Designing a nanobody against a Natronococcus DUF7344 protein

The target is a DUF7344 domain-containing protein from Natronococcus.

Target sequence: MGSENYTVSVSHRSDEILSSLSNTQRRRVMLYLQQEGPASKSEIAHQLITWKYDSHSDEISDKAVKRVKMNLHHKHLPELKDAGLVEYDRRSEMVLVRDLPELAELCLDHCESADLPS

Starting nanobody, numbered sequentially along the chain: EVQLVESGGGLVQPGGSLRLSCAASGRTFSEFSFGWFRQAPGKGRELVASIRYSRGSPYYPDSVEGRFTISRDNAKRMVYLQMNSLRAEDTAVYYCAAFDRSERRPNEFYWGQGTQVTVSS

Co-folded model of the target and the binder:
Amino acid sequence: MGSENYTVSVSHRSDEILSSLSNTQRRRVMLYLQQEGPASKSEIAHQLITWKYDSHSDEISDKAVKRVKMNLHHKHLPELKDAGLVEYDRRSEMVLVRDLPELAELCLDHCESADLPS
Amino acid sequence: EVQLVESGGGLVQPGGSLRLSCAASGRTFSEFSFGWFRQAPGKGRELVASIRYSRGSPYYPDSVEGRFTISRDNAKRMVYLQMNSLRAEDTAVYYCAAFDRSERRPNEFYWGQGTQVTVSS
């Protein structure tokens, strides 16, 4: 009973982590938080926009900016939170990393050179 | 551990300016990122400026962009917030905060006691 339950829990946890990190923008959120520490949603969105469009801000449409902010707020942060990779500070609503599981660390380390600009 | 002490708050007319200061003591100042937050009565703390350890431009939300400027002086262990063109909606308690950067560990927040800014005619 305990062994089977533990095995199912470990497999389910790995699926949650891998699923949450199967998206480049979600990995970039985690990489930013590792680099900078706790951050507001608006700071994270700003950095995601910068990385996605190679810092050509005068060529970035209002629609593109709004889409990045909407995806971050409605999709990416909730998926990362549900996977237990981020949480919100109650006082400031800043996003911060909880205990980073080894599997998540390995995924982020492996993908970093491809996910971030050189 | 870091201790933060804000100063420079007060009463100011709309359109006026104030400069807030945050003195930091404790661990090495240069290892922290800093932010200014504000909290109006009955509301949560809102980030109004940040300046990050890893270099790059300071960040400001749209509500204060062009009016507020954050800066840091590593030699004096000071963080500043220059607030120009103040409006009634800027009335709040302003807090200095220090953020330790994440290296795959839980991060620590450090907060000052806050300084009141009141914008009223």
């Amino acid at each position: 009973m305990g062994s089977e339950n533990y095995t199912v829990s470990v497999s389910h946890r790995s699926d949650e982590i891998l699923s949450s990190l199967s998206n480049t923008q979600r990995r970039r959120v985690m990489l930013y938080l590792q680099q900078e520490g706790p951050a507001s949603k608006s700071e994270i969105a700003h950095q995601l926009i910068t990385w996605k469009y190679d810092s050509h801000s005068d060529e970035i449409s209002d629609k593109a900016v709004k889409r990045v902010k909407m995806n971050l707020h409605h999709k990416h942060l909730p998926e990362l939170k549900d996977a237990g990779l981020v949480e919100y500070d109650r006082r400031s609503e800043m996003v911060l990393v909880r205990d980073l599981p080894e599997l998540a660390e390995l995924c982020l380390d492996h993908c970093e050179s491809a996910d971030l600009p050189s | 551990e870091v201790q933060l002490v804000e100063s420079g708050g007060g009463l100011v007319q709309p359109g006026g300016s104030l400069r807030l200061s945050c003195a930091a003591s404790g661990r090495t100042f240069s290892e922290f990122s800093f932010g200014w937050f504000r909290q109006a009565p009955g509301k949560g703390r809102e980030l109004v400026a940040s300046i990050r350890y890893s270099r790059g431009s300071p960040y400001y939300p749209d509500s204060v962009e062009g009016r507020f400027t954050i800066s840091r002086d590593n030699a004096k262990r000071m963080v500043y917030l220059q607030m120009n063109s103040l409006r009634a909606e800027d009335t709040a308690v302003y807090y200095c905060a220090a953020f330790d950067r994440s290296e795959r560990r839980p991060n620590e927040f450090y907060w000052g006691q806050g300084t009141q800014v009141t914008v009223s005619s």

All structures and binding outcomes here are computed, not measured.

1. The binder's Arg52, in CDR2, forms a salt bridge with target Glu43 and hydrogen bonds to the backbone of Glu36 and Pro38. Its Phe109, in CDR3, rests against target Pro38, Asp89, Met94 and Leu96. Do Arg52Phe and Phe109His strengthen binding? Prediction: No, binding gets much weaker, and no reliable bound structure emerges. Losing a positive charge and making a greasy contact more polar could both contribute. The starting design remains the baseline.

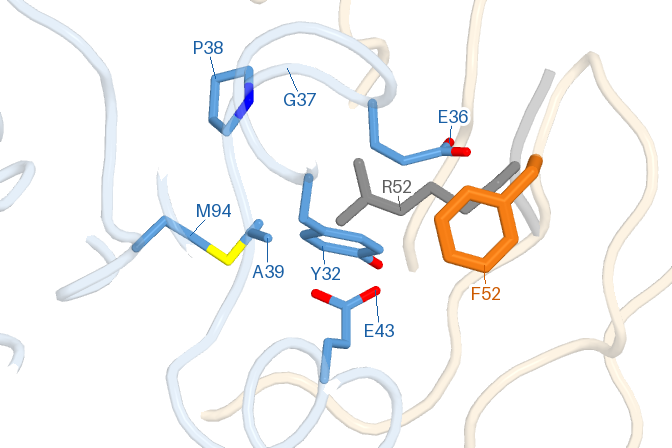
Arg52Phe, overlaid on the earlier pose near target Glu36, Pro38 and Glu43, with the old side chain gray, the new one orange and target residues blue. Throughout, dashed lines are the polar contacts of just the one model drawn; the text counts only contacts that most of the models share.

2. The binder's Ser33, in CDR1, only grazes target Glu36, while Asn107, in CDR3, touches Pro38. Are Ser33Asn and Asn107Trp likely to reinforce the interaction? Prediction: Yes, likely reinforced. Asn33 hydrogen bonds to the Glu36 backbone. Trp107 spreads over target Gly37, Pro38 and Leu96 and bonds to the Val97 backbone. The broad ring plausibly suits this loop surface, though the swaps share the credit. Both enter the baseline.

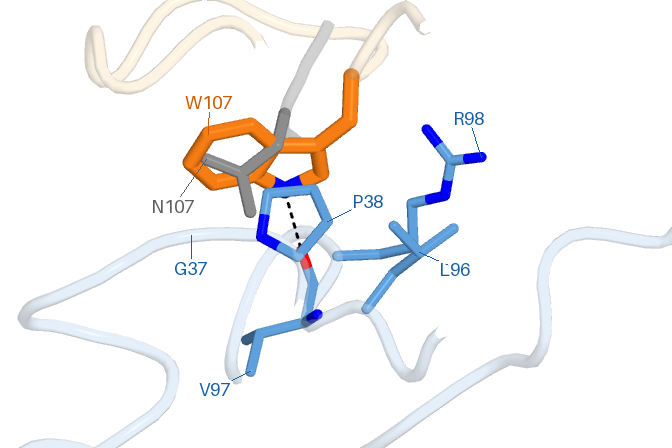
Asn107Trp beside target Gly37, Pro38, Leu96 and Val97.

3. The binder's Arg52 now pairs with both target Glu36 and Glu43, while Arg105, in CDR3, brushes Asp99. How do Arg52Lys and Arg105Ser alter recognition? Prediction: Recognition worsens sharply. Lys52 keeps the Glu43 salt bridge but not the one to Glu36, and Ser105 still just brushes Asp99. The binder's Leu47 and Ser50 lose hold of Glu43, suggesting a disturbed fit around the acids. The baseline stays.

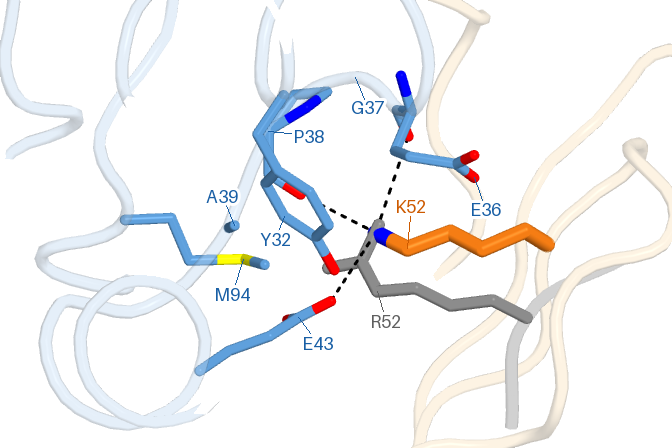
Arg52Lys near target Glu36, Pro38 and Glu43.

4. In the binder's CDR3, Pro106 has no lasting target contact, and Phe109 covers target Pro38, Asp89, Met94 and Leu96. Might Pro106Ser and Phe109Ile make this a weaker binder? Prediction: Not weaker; stronger, in fact. Ser106 lies lightly against target residues 97 to 99, and Ile109 keeps all those neighbours except Leu96. Removing proline's rigidity may let the loop settle, or the smaller hydrophobic side chain may fit better. Both swaps join the baseline.

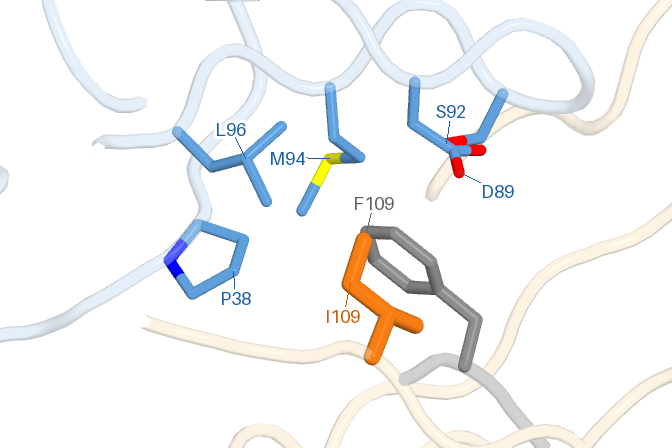
Phe109Ile among target Pro38, Asp89, Met94 and Leu96.

5. The binder's Arg52 bonds to target Tyr32, Glu43 and the backbone of Glu36 and Pro38. Its Glu108, in CDR3, pairs with target Arg98. Do Arg52Lys and Glu108Asp strengthen binding? Prediction: No, binding gets weaker. Both salt bridges survive, but Lys52 loses the other hydrogen bonds, and binder Leu47 and Ser50 again leave Glu43. Preserving charge may not preserve reach and geometry. Neither swap is kept.

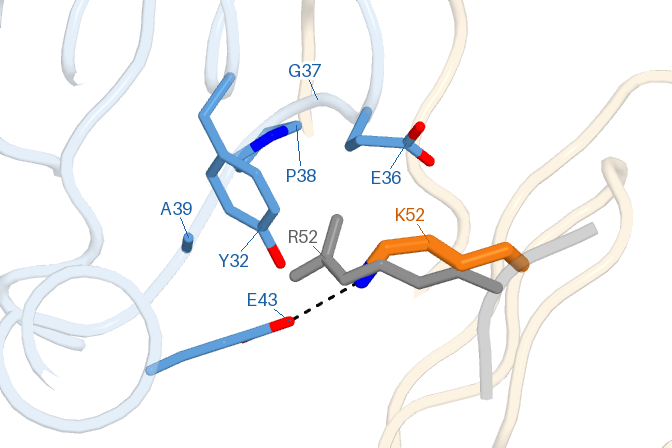
Arg52Lys beside target Tyr32, Glu36 and Glu43.

6. The binder's Arg104, in CDR3, has no regular partner, while Ile109 sits against target Pro38, Asp89 and Met94. Are Arg104Gly and Ile109Met likely to reinforce the interaction? Prediction: No, likely badly undermined. Met109 misses target Met94, and binder Trp107 loses its bonds to the Leu33 and Val97 backbone. Glycine and unbranched methionine both add flexibility, which may unsettle CDR3. The baseline holds.

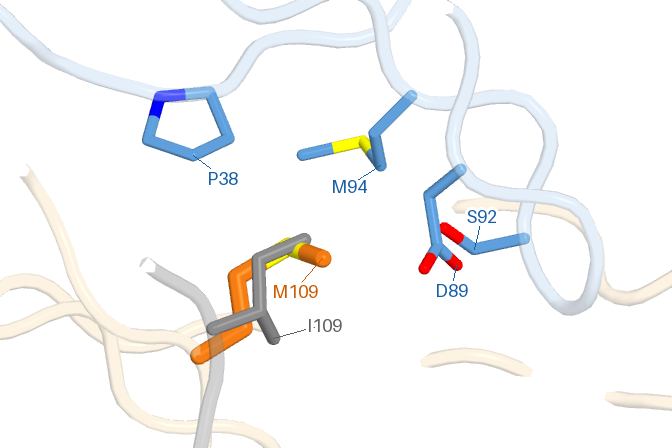
Ile109Met near target Pro38, Asp89 and Met94.

7. The binder's Arg55, in CDR2, pairs with target Glu36. Its Trp107 covers target residues 36 to 38 and bonds to the backbone of Leu33, Gln34 and Val97. How do Arg55Gly and Trp107Phe alter recognition? Prediction: Recognition worsens greatly. Gly55 loses contact, and binder Arg52 loses its Glu43 salt bridge. Phe107 still fills the site but lacks a ring NH to bond with the Leu33 and Gln34 backbone. Either swap could be responsible, and both are dropped.

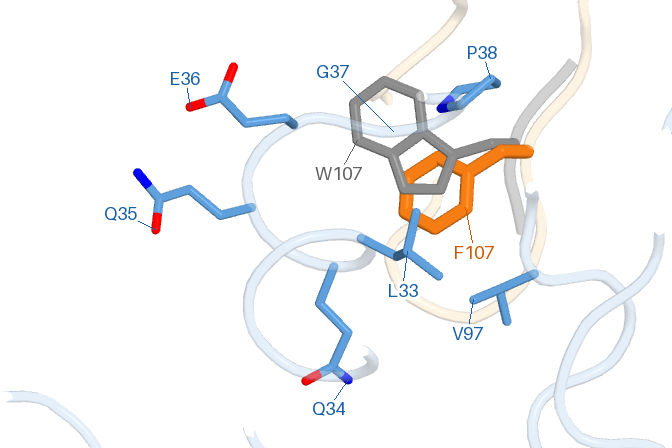
Trp107Phe among target Leu33, Gln34, Pro38 and Val97.

8. The binder's Arg52 links target Tyr32, Glu36, Pro38 and Glu43, and nearby Ser54 hydrogen bonds to Glu36. Would Arg52Ser with Ser54Arg make a weaker binder? Prediction: Not weaker, just about equivalent. Ser52 hydrogen bonds to Glu36, and Arg54 forms a salt bridge with it. Relocating the positive charge within CDR2 may compensate for several lost Glu43 contacts. The baseline is unchanged.

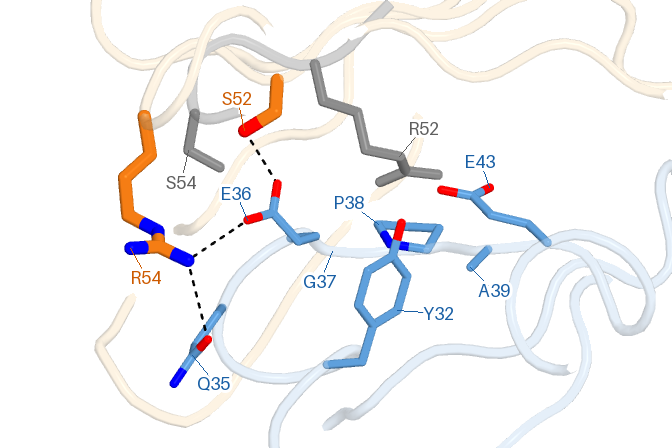
Arg52Ser and Ser54Arg around target Glu36 and Glu43.

9. The binder's Arg52 anchors its network at target Glu36 and Glu43, while Arg101, in CDR3, bonds to the backbone of Gln34 and Gln35. Do Arg52Tyr and Arg101Lys strengthen binding? Prediction: No, binding gets weaker. Tyr52 offers only a hydrogen bond to Glu43, and Lys101 reaches only Gln34. Both probably give up some of arginine's ability to hold several oxygens at once. Neither is carried forward.

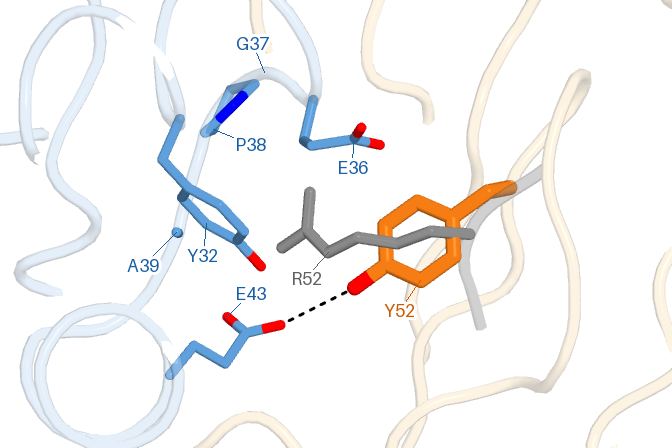
Arg52Tyr near target Tyr32, Glu36 and Glu43.

10. The binder's Tyr59, in CDR2, lies along target Ser42, Glu43 and His46, while Arg104 lacks a consistent contact. Are Tyr59Lys and Arg104Lys likely to reinforce the interaction? Prediction: No, likely severely undermined. Lys59 only skims target Tyr32 and Glu43, and Lys104 skims Asp99 and Leu100. Binder Leu47 and Ser50 lose Glu43. A flat ring seems more useful against this helix than another charge. The baseline stays.

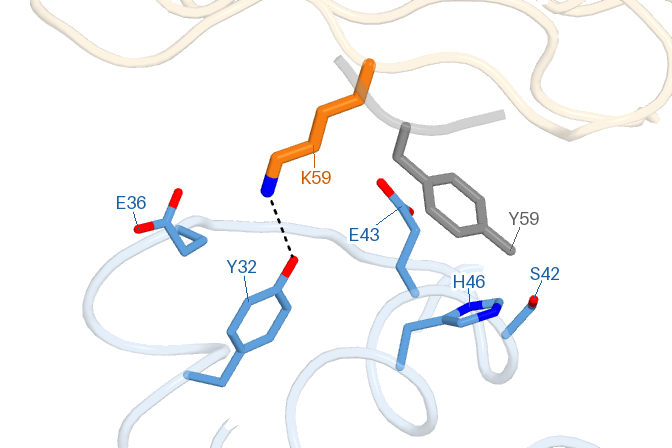
Tyr59Lys beside target Ser42, Glu43 and His46.

11. The binder's Asn33 and Arg52 both bond to the backbone of target Glu36, and Arg52 also holds Tyr32, Pro38 and Glu43. How do Asn33Ser and Arg52Lys alter recognition? Prediction: Recognition is essentially unchanged. Ser33 only grazes Glu36, while Lys52 touches Glu36 and pairs with Glu43. The contacts do not explain why lysine fares better here than in designs 3 and 5, but Asn33 appears dispensable in this setting. The baseline is retained.

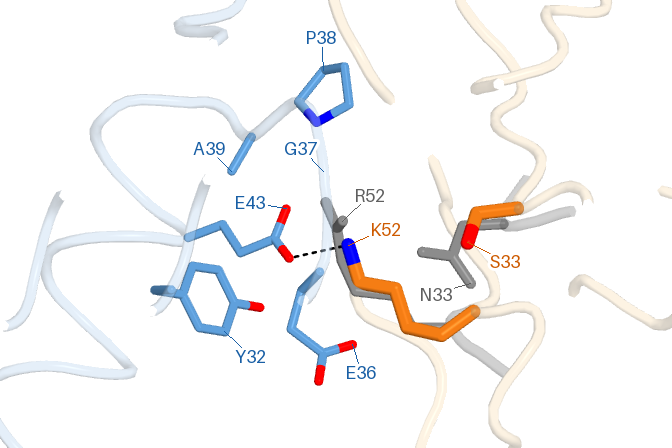
Arg52Lys and Asn33Ser near target Glu36 and Glu43.

12. The binder's Arg52 spans target Glu36 and Glu43, while Ser102, in CDR3, makes no persistent contact. Might Arg52His and Ser102Ile make this a weaker binder? Prediction: Yes, a weaker binder. His52 hydrogen bonds to Glu36 but misses Glu43, and Ile102 finds no partner. Short and usually neutral, histidine is probably a poor match for two acids. Both swaps are discarded.

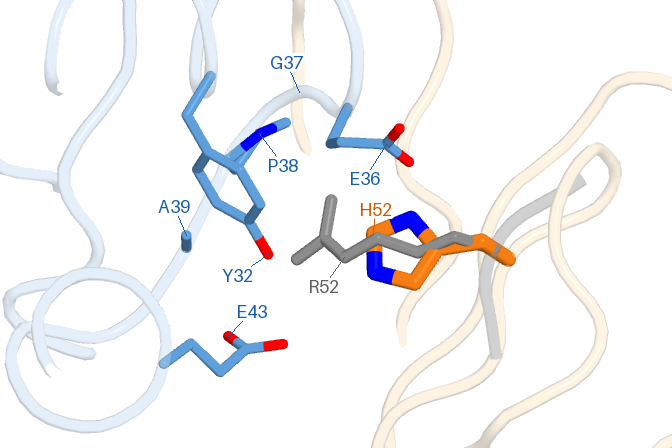
Arg52His beside target Glu36 and Glu43.

13. The binder's Ser50, in CDR2, hydrogen bonds to target Glu43, and Arg104 remains unpartnered. Do Ser50Arg and Arg104Lys strengthen binding? Prediction: No, binding gets weaker. Arg50 takes over Glu43 and the Glu36 and Pro38 backbone from binder Arg52, which pairs with Glu36 instead. Lys104 again skims target Asp99 and Leu100. The two arginines seem to compete for one site. The baseline holds.

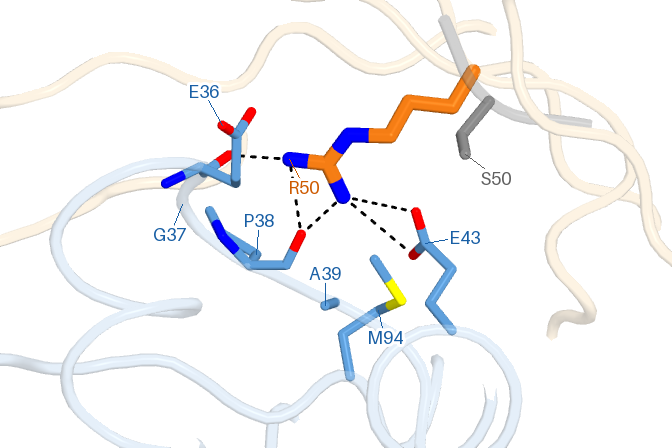
Ser50Arg near target Glu36, Pro38 and Glu43.

14. In the binder's CDR3, Glu103 has no stable contact, while Arg105 now touches target Leu100 and pairs with target Glu105. Are Glu103Arg and Arg105Ser likely to reinforce the interaction? Prediction: Yes, likely reinforced. Arg103 forms a salt bridge with target Asp99. Ser105 hydrogen bonds to target Gln34 and Glu105, and its backbone pairs with that of Asp99 and Leu100. Serine may let the loop lie closer while the charge reversal suits the acidic surface. Ser105 made no such bonds in design 3, so context probably matters. Both swaps enter the baseline.

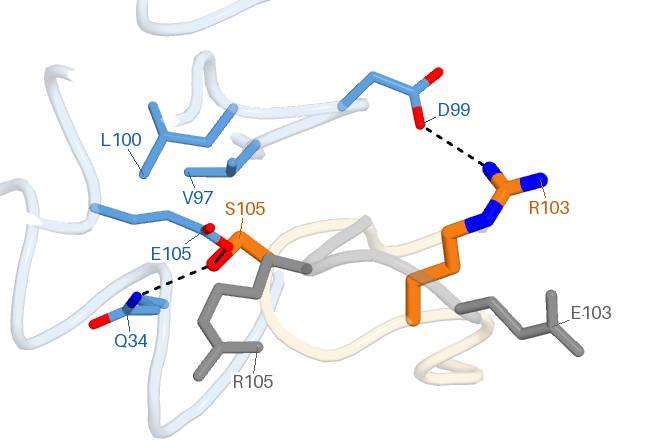
Arg105Ser and Glu103Arg beside target Gln34, Asp99, Leu100 and Glu105.

15. The binder's Ser50 bonds to target Glu43, and its Ser105 to target Gln34 and Glu105. How do Ser50Ile and Ser105Asp alter recognition? Prediction: Recognition worsens. Ile50 has no hydroxyl and only brushes Glu43. Asp105 keeps the backbone pairing and the Gln34 bond but places a negative charge beside target Glu105. The lost bond and the repulsion may both count. Neither swap is kept.

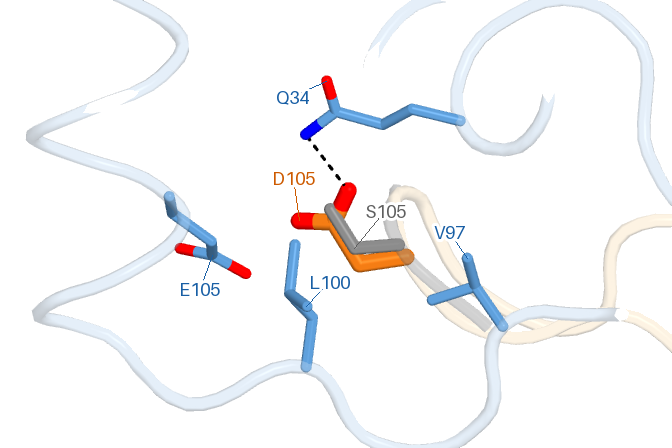
Ser105Asp near target Gln34, Leu100 and Glu105.

16. The binder's Trp107 lies over target residues 36 to 38 and bonds to the surrounding backbone, while Glu108 pairs with target Arg98. Would Trp107Phe with Glu108Arg make a weaker binder? Prediction: Yes, far weaker, with no dependable bound structure. Phenylalanine gives up the ring NH, and Arg108 would face another positive charge, so either could disrupt binding. The baseline stays.

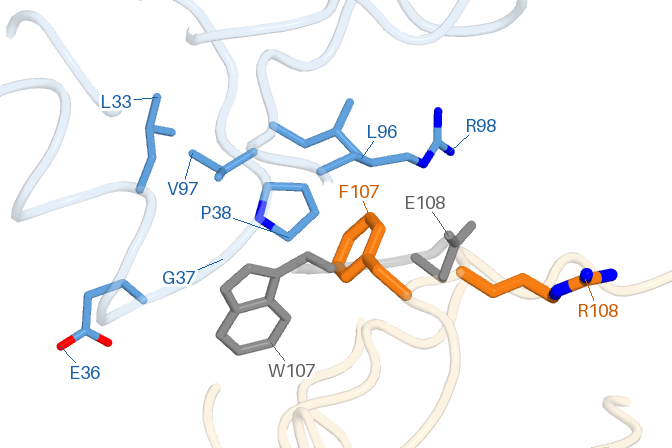
Trp107Phe and Glu108Arg, overlaid on the earlier pose near target Pro38, Val97 and Arg98.

17. The binder's Tyr59 rests against target Ser42 and Glu43, and Arg101 bonds to the Gln34 backbone. Do Tyr59Trp and Arg101Lys strengthen binding? Prediction: No, binding gets weaker. Both new residues keep those contacts, but binder Ser50 loses its bond to Glu43 and Ser106 leaves target Arg98. The larger ring may nudge the fit, though the contacts give no clear cause. Both swaps are dropped.

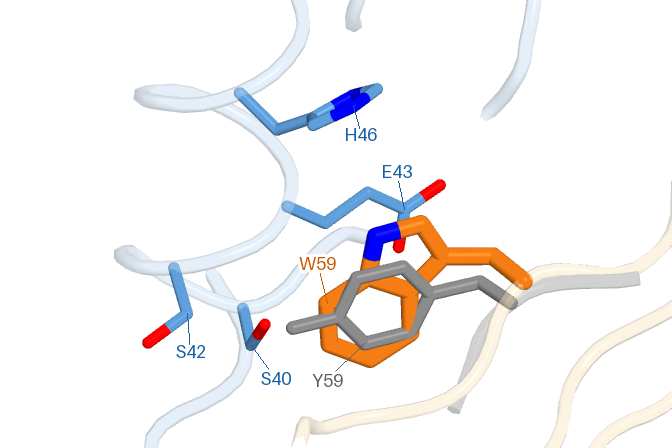
Tyr59Trp beside target Ser42, Glu43 and His46.

The best overall is design 14, carrying Ser33Asn, Glu103Arg, Arg105Ser, Pro106Ser, Asn107Trp and Phe109Ile. It is predicted to bind far better than the starting nanobody, with a confidently modelled interface.

Final sequence: EVQLVESGGGLVQPGGSLRLSCAASGRTFSEFNFGWFRQAPGKGRELVASIRYSRGSPYYPDSVEGRFTISRDNAKRMVYLQMNSLRAEDTAVYYCAAFDRSRRSSWEIYWGQGTQVTVSS

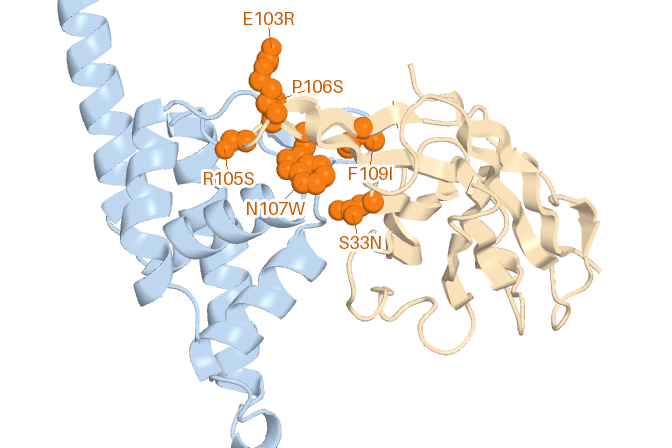
The whole final complex, with the target pale blue, the binder pale orange and side chains that differ from the start as orange spheres.

What does this target want? Since swaps came in pairs, individual preferences are inferences. Facing target Glu36 and Glu43, the predictions favor a positive charge in CDR2, supported by a small hydroxyl at binder position 50 and tyrosine at 59. Arg52 serves well, although lysine there or an arginine moved to 54 can match it in some combinations.

In CDR3, they favor Trp107 for covering target Gly37 and Pro38 while bonding to nearby backbone, and branched, hydrophobic Ile109 against Pro38. Serines at binder 105 and 106 lie close along target residues 98 to 100. Charges should be complementary: binder Arg103 meets target Asp99, Arg104 finally reaches target Glu105 and Asp109, and Glu108 meets target Arg98. The unvaried binder residues Phe37, Arg45, Phe99 and Trp111 together cover target Arg91, Ser92 and Met94.

The predictions disfavor designs with a ring at binder position 52, a bulky residue at 50, a replacement for Tyr59, Arg101 or Arg104, phenylalanine at 107, or like charges facing target Glu105 or Arg98.